Q: The target is the HTH-type transcriptional repressor ComR from Burkholderiales: MARPRNFDEATVTSQAAAVFGRLGYNAASIDDLVKATGLLRGSLYKAFGSKQHLFERVLAQALQPGWPARQEAVDLLIIALKELAPADAAITALCRAAVLETGAATARLLGERLLHPLDPPPKETPPCLSSN

The starting binder is a nanobody, numbered sequentially along its chain: QVQLVESGGGLVQAGGSLRLSCAASGFTSPPLAVYWYRQAPGKEREWVAAIILFSDITRYADSVKGRFTISRDNAKNTVYLQMNSLKPEDTAVYYCNVLAAKTSSEAEDYWGQGTQVTVSA

The two are predicted to dock like this:
């Protein structure tokens, strides 16, 4: 058995998920992924093949049952739909299955999450504490 | 030439079982996913189950969870829908929908002709 034991693929996939969730797919660089996972660039490519294949693995793991309750999974689905799915059949397959599972609730789930950053920026207005 | 052949439908008593097959051939790229849908007379088509072939993720509509199981046989390029504890409300034409990649990795959907499942009381 000559396989290296320097990393757990599930842990690396979760670390990559955090990077993609924060930056999006296109903006996440290989260097960002190297820094977050602690793997050498060559080790990432050897394990996953490409940034796109790594994201596929990330998305498949994120969309396990119960995913609508996990904010990171919802964010990754939105990223997949915006940045990849129109042109990527594998990503389309994963997204469709997850969306079919949530059915009629999907549009509201994704829309509410997507629209959340449009809340008016908070002013540094004294809250009810300052009135006392 | 791409061909999808559904089979395994028929008449069964309530509480019985059937196994549907969706056999795929002629694809230039391996199929990526299979989705089962059903349509009862006078009703809209509804999704039943899905399998993502490159990851073995399976999903089910709430109405069939615990009773239906989707699986595959790689050697035969065939996906199965095992339907147990059948109820009269499961009566419908069942369709398989196969998603595959075109040359440019874009998605393309293929549909079978449907197979009738009838569950009698």
């Amino acid at each position: 058995m000559a396989r290296p034991r320097n990393f757990d693929e599930a842990t690396v996939t979760s670390q990559a998920a955090a990077v993609f969730g924060r930056l999006g797919y296109n903006a996440a660089s290989i260097d960002d992924l190297v820094k977050a996972t602690g793997l050498l660039r060559g080790s990432l490519y050897k394990a996953f093949g490409s940034k796109q294949h790594l994201f596929e693995r990330v998305l498949a793991q994120a969309l396990q049952p119960g995913w609508p309750a996990r904010q990171e999974a919802v964010d990754l689905l939105i990223i997949a739909l915006k940045e990849l799915a129109p042109a990527d059949a594998a990503i389309t397959a994963l997204c469709r299955a997850a969306v079919l599972e949530t059915g009629a609730a999907t549009a509201r789930l994704l829309g509410e999450r997507l629209l959340h950053p449009l809340d008016p920026p908070p002013k540094e207005t004294p809250p009810c504490l300052s009135s006392n | 030439q791409v061909q999808l052949v559904e089979s395994g439908g028929g008449l069964v008593q309530a509480g019985g079982s059937l196994r549907l097959s969706c056999a795929a051939s002629g694809f230039t790229s391996p199929p990526l996913a299979v989705y089962w849908y059903r349509q009862a007379p006078g009703k809209e088509r509804e999704w039943v189950a899905a399998i993502i072939l490159f990851s073995d993720i399976t999903r089910y509509a709430d109405s069939v969870k615990g009773r239906f199981t989707i699986s595959r046989d790689n050697a035969k390029n065939t996906v199965y829908l095992q339907m147990n504890s059948l109820k009269p409300e499961d009566t419908a034409v069942y369709y398989c929908n196969v998603l595959a990649a075109k040359t440019s990795s874009e998605a393309e959907d293929y549909w079978g002709q449907g197979t009738q499942v009838t569950v009698s009381a």

A: Every structure and binding effect discussed here is inferred by computation, not observed.

Q: If the binder's tyrosine 35 went to phenylalanine and serine 104 to proline, would it hold the target more firmly?

A: Yes, the prediction is a firmer hold, making this variant the incumbent. In CDR1, Phe35 gives up a hydrogen bond to the backbone of target Ala93 but still rests against Arg96, Ala97 and Leu100. In CDR3, Pro104 gains a backbone hydrogen bond with target Ala89, perhaps by stiffening the loop. Either substitution could be responsible.

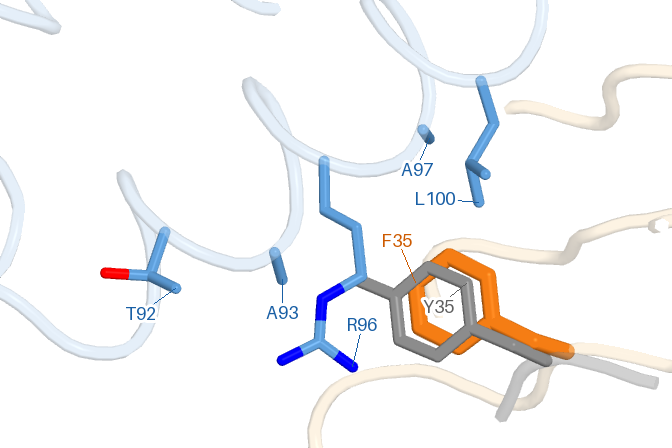
Tyrosine 35 to phenylalanine near target Ala93, Arg96, Ala97 and Leu100, with the old side chain gray, the new orange and the target blue. Dashes in these pictures mark polar contacts in a single prediction; the text follows the consensus of the predictions, so the two can differ.

Q: Does affinity improve with phenylalanine 54 to isoleucine, asparagine 97 to phenylalanine and serine 105 to arginine?

A: No, predicted affinity drops sharply, and no reliable pose emerges. In the incumbent, CDR2's Phe54 covers target Ala90 and Leu94, while in CDR3 Asn97 hydrogen-bonds to target Arg96 and Ser105 touches Ala87. Phenylalanine cannot replace that hydrogen bond, which may contribute.

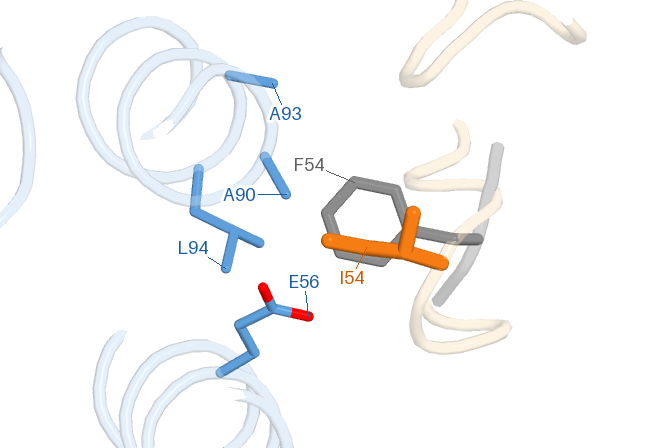
Phenylalanine 54 to isoleucine near target Ala90 and Leu94.

Q: Gain, loss or neutral for binding: alanine 33 to isoleucine, leucine 99 to glutamate and alanine 107 to tyrosine?

A: A large predicted loss, with no dependable placement. CDR3's Leu99 lay against target Thr92, Ala93 and Arg96, where a charge might be costly to bury. The binder's alanines, near target Ala93 and Ala89 respectively, may lack room to grow.

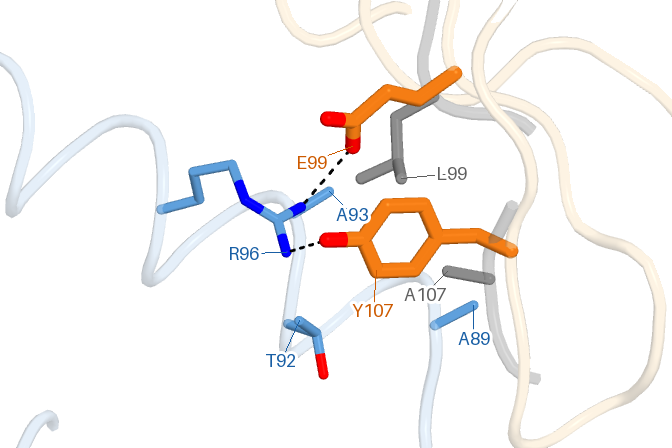
Leucine 99 to glutamate and alanine 107 to tyrosine near target Ala89, Thr92, Ala93 and Arg96.

Q: Would phenylalanine 54 to histidine and proline 104 to tyrosine give a firmer grip?

A: No, a much weaker one is predicted. The more polar His54 leaves target Ala90 and Leu94 and only grazes Glu56. Tyr104 loses the backbone bond to target Ala89, and binder Ser105 parts from Ala87, so both loops suffer.

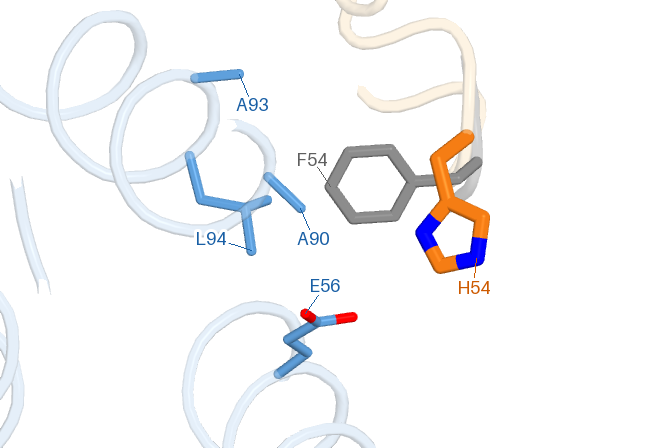
Phenylalanine 54 to histidine near target Glu56, Ala90 and Leu94.

Q: Do leucine 99 to valine and aspartate 109 to glutamate raise affinity?

A: No, computed affinity falls. CDR3's Glu109 keeps the salt bridge to target Arg96, but the shorter Val99 loses Thr92 and Ala93 and scarcely reaches Arg96. Binder Pro104's backbone bond also goes. Lost packing seems the likelier cause.

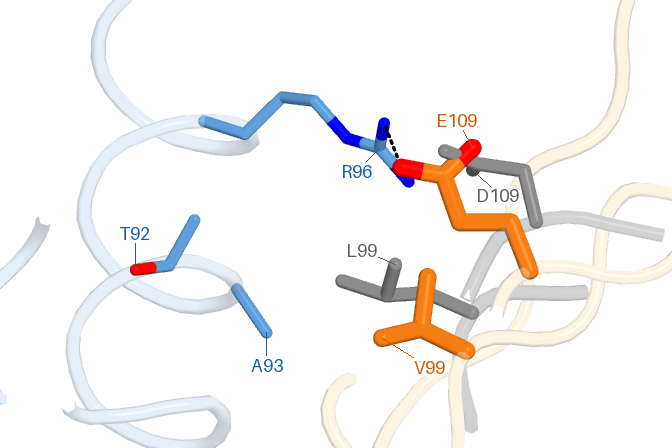
Leucine 99 to valine and aspartate 109 to glutamate near target Thr92, Ala93 and Arg96.

Q: How would you label leucine 32 to isoleucine with phenylalanine 35 to tyrosine?

A: A large modelled loss. CDR1's Ile32 still meets target Ala89, and Tyr35 regains its hydrogen bond to Ala93 while losing Ala97. The pose shifts, however, and binder Pro104 and Ser105 lose their contacts. A restored hydrogen bond does not guarantee a better design.

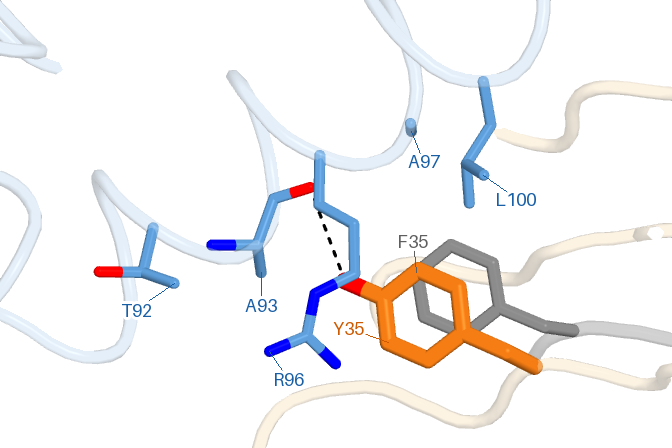
Phenylalanine 35 to tyrosine near target Ala93, Arg96, Ala97 and Leu100.

Q: With phenylalanine 35 to isoleucine, leucine 99 to valine and proline 104 to isoleucine, would the binder hold tighter?

A: No, it is expected to hold far less firmly, and its position is uncertain. The ring against target Arg96, Ala97 and Leu100 is gone, as are leucine's reach and proline's rigidity. Being hydrophobic is apparently not enough.

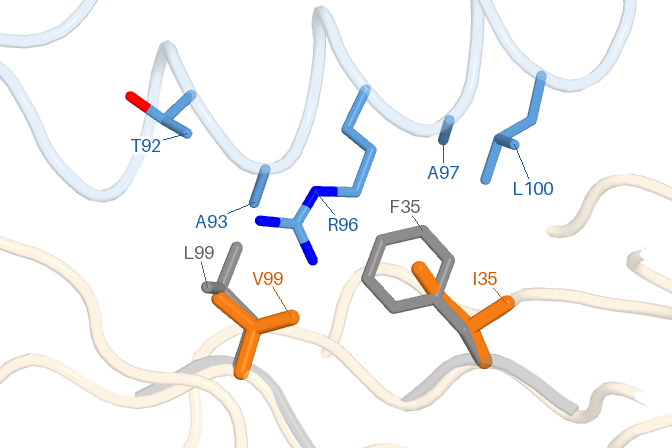
Phenylalanine 35 to isoleucine and leucine 99 to valine, overlaid on the earlier design's pose near target Ala93, Arg96 and Leu100.

Q: Is affinity better with isoleucine 52 to tyrosine and asparagine 97 to leucine?

A: No, it is predicted to be far worse, without a credible pose. CDR2's Ile52 fitted against target Ala93, Leu94 and Ala97, where tyrosine may be too bulky. Binder Leu97 also cannot accept a hydrogen bond from target Arg96.

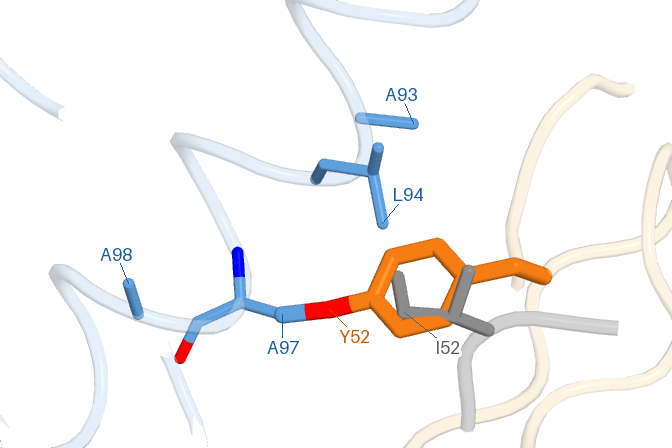
Isoleucine 52 to tyrosine near target Ala93, Leu94 and Ala97.

Q: What label fits alanine 33 to serine, isoleucine 52 to leucine and leucine 99 to phenylalanine?

A: A heavy predicted loss, with no trustworthy pose to explain it. All three original residues lay by target Ala93, though Ala33 only brushed it, so that helix face may be sensitive to shape.

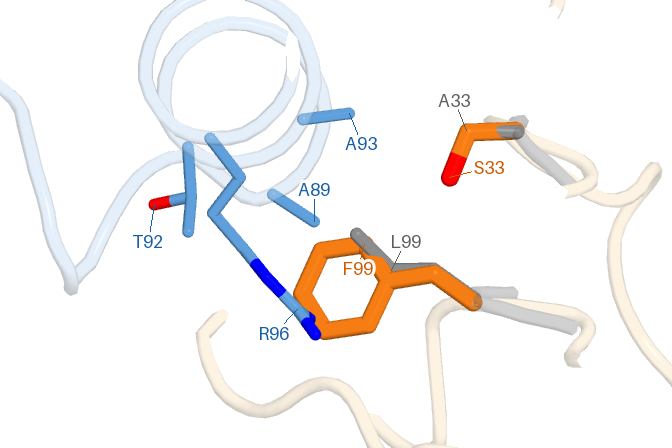
Leucine 99 to phenylalanine and alanine 33 to serine near target Thr92, Ala93 and Arg96.

Q: Would isoleucine 52 to valine, arginine 59 to methionine and glutamate 106 to isoleucine tighten the hold?

A: Yes, the modelled hold is firmer, and this becomes the incumbent. CDR2's Met59 lies along target Ala97, Ala98 and Glu101, without arginine's salt bridge to Glu101 or hydrogen bond to Leu63's backbone. Val52 retains only target Leu94, and CDR3's Ile106 still just skims Ala89. Binder Ser105 gains a hydrogen bond to target Ala87's backbone, but the contacts leave the improvement largely unexplained.

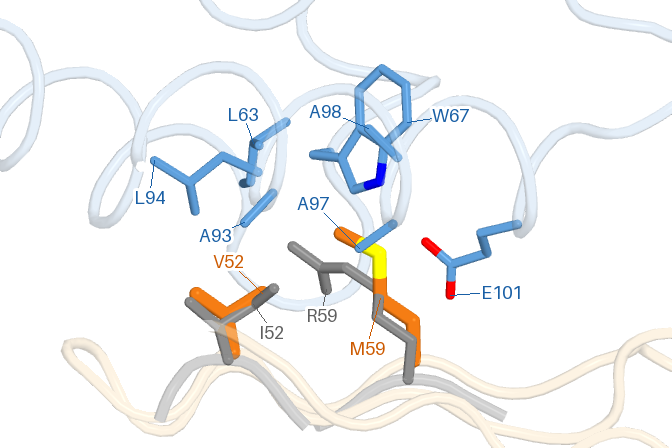
Arginine 59 to methionine and isoleucine 52 to valine near target Leu63, Leu94, Ala97 and Glu101.

Q: Does affinity rise with leucine 32 to alanine, phenylalanine 35 to tyrosine and aspartate 109 to glutamate?

A: No, computed affinity falls steeply, and the binder has no convincing placement. Alanine probably cannot cover target Ala89 and Ala90 as Leu32 did. The other substitutions disturb neighbors of target Arg96, so the blame cannot be divided.

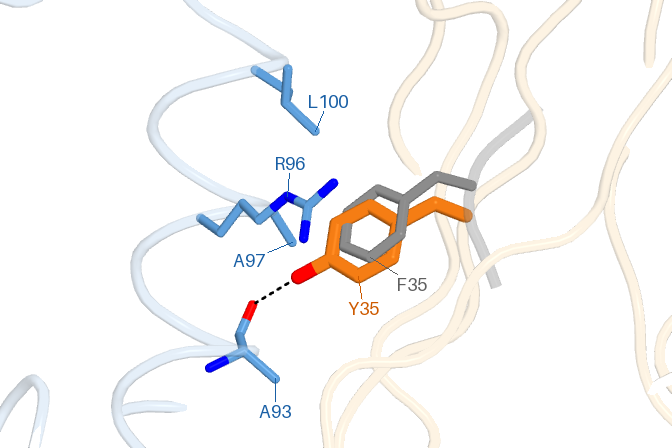
Phenylalanine 35 to tyrosine near target Arg96, Ala97 and Leu100.

Q: Is methionine 59 to arginine with serine 105 to alanine a gain, a loss or neutral?

A: Roughly neutral in the prediction, so the incumbent stays. Arg59 recovers its bonds to target Leu63 and Glu101, while Ala105 trades contact with target Ala87 for a backbone hydrogen bond with Asp88. The salt bridge may add little, or the substitutions may offset each other.

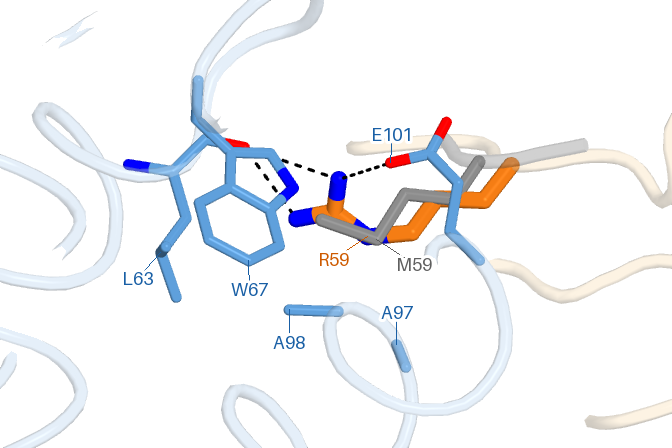
Methionine 59 to arginine near target Leu63 and Glu101.

Q: Would the grip strengthen with phenylalanine 54 to methionine, methionine 59 to phenylalanine and aspartate 109 to tyrosine?

A: No, it is predicted to weaken greatly. Phe59 keeps methionine's contacts, but Met54 leaves target Ala90 and Leu94 for Glu56. Uncharged Tyr109 touches target Arg96 without a salt bridge, and binder Leu99 loses Thr92 and Arg96. A new hydrogen bond from binder Tyr37 to Arg96 apparently cannot compensate.

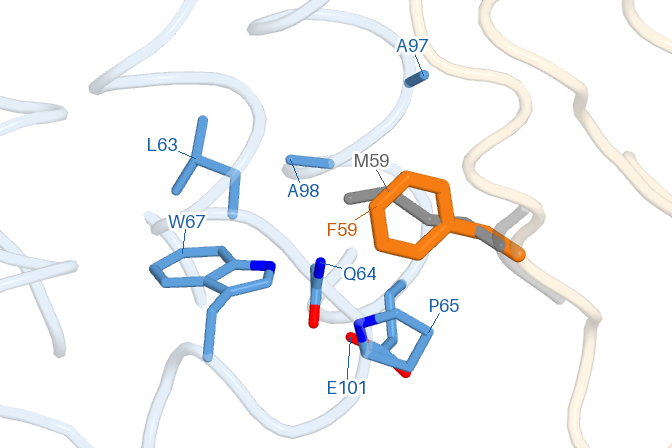
Methionine 59 to phenylalanine near target Ala97, Ala98 and Glu101.

Q: Do phenylalanine 54 to tryptophan, isoleucine 57 to valine and serine 105 to alanine improve affinity?

A: Yes, predicted affinity improves, giving a new incumbent. Trp54 keeps target Ala90 and Leu94, adds Glu56 and Ala60, and hydrogen-bonds to Ala90's backbone. CDR2's Val57 adds target Leu94 to Ala60, and binder Met59 reaches Trp67. Ala105 touches target Ala87 without serine's hydrogen bond. The broad indole ring spanning two helices is a plausible cause, though it is not tested alone.

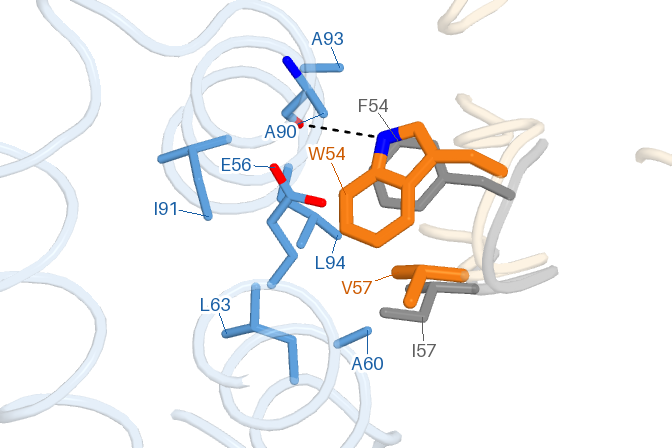
Phenylalanine 54 to tryptophan and isoleucine 57 to valine near target Glu56, Ala60, Ala90 and Leu94.

Q: How would you classify serine 55 to tyrosine, threonine 103 to phenylalanine and isoleucine 106 to tryptophan?

A: A predicted loss. Where CDR2's serine hardly touched, Tyr55 hydrogen-bonds to target Glu56 and presses on Arg57, Ala60 and Leu94. But binder Trp54 loses Glu56, Ala60 and its hydrogen bond, suggesting the rings compete for space. In CDR3, Phe103 makes no lasting contact and Trp106 merely grazes target Pro86 and Ala89.

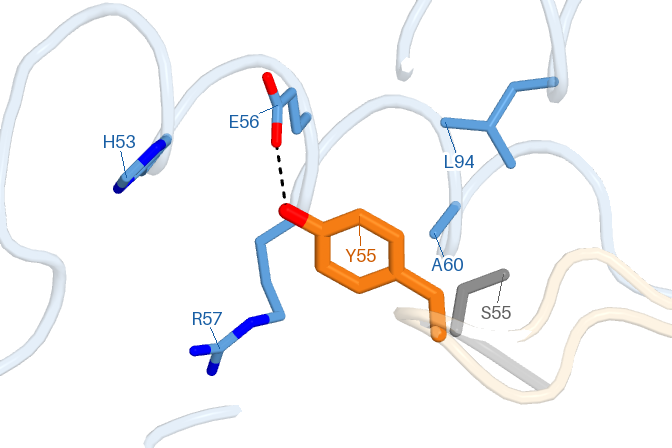
Serine 55 to tyrosine near target Glu56, Arg57, Ala60 and Leu94.

Q: Would valine 52 to phenylalanine, serine 55 to tyrosine and alanine 105 to phenylalanine make the hold firmer?

A: No, the computed hold is far weaker. Phe52 adds target Ala97 and Phe105 stays on Ala87, but Tyr55 again bonds to Glu56 while binder Trp54 loses the same contacts. The repetition supports crowding in CDR2.

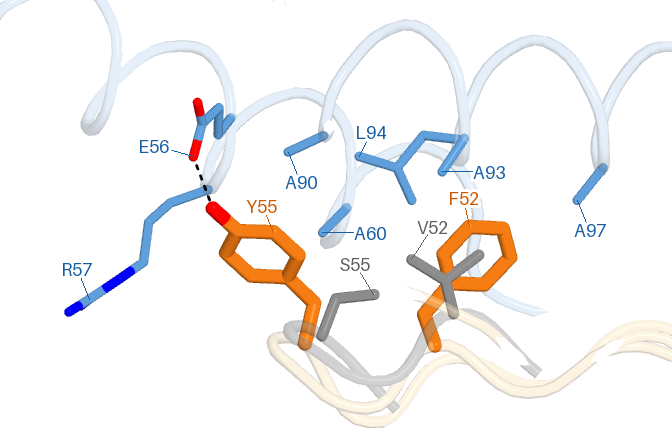
Valine 52 to phenylalanine and serine 55 to tyrosine near target Glu56, Ala60, Leu94 and Ala97.

Q: Which design is best overall?

A: The incumbent, with Phe35, Val52, Trp54, Val57, Met59, Pro104, Ala105 and Ile106. It is predicted to bind far better than the start, with a confidently modelled interface: QVQLVESGGGLVQAGGSLRLSCAASGFTSPPLAVFWYRQAPGKEREWVAAIVLWSDVTMYADSVKGRFTISRDNAKNTVYLQMNSLKPEDTAVYYCNVLAAKTPAIAEDYWGQGTQVTVSA

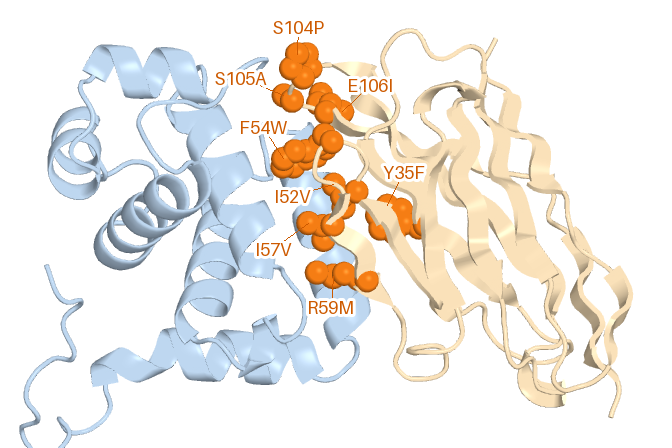
The final complex, target pale blue and binder pale orange, with side chains that differ from the start as orange spheres.

Q: What does this target want from a binder?

A: The predictions favor fitted hydrophobic cover of the target helix from Ala89 to Glu101. The binder supplies it through Leu32, Phe35, framework Trp47, Leu99 and compact valines at 52 and 57. They also favor tryptophan at 54, reaching across to target Glu56 and Ala60, and a long flexible side chain such as methionine at 59.

Target Arg96 appears to want polar partners, the binder's Asn97 and Asp109, while framework Lys65 pairs with target Glu101. In CDR3, Pro104 and a small residue at 105 suit the target around Ala87 and Ala89.

Since substitutions always come in groups, the cautions are tentative: avoid aromatic bulk at 52 or 55, smaller side chains at 54, hydrophobic replacements for Asn97, replacing Leu99, and new contacts that displace existing ones.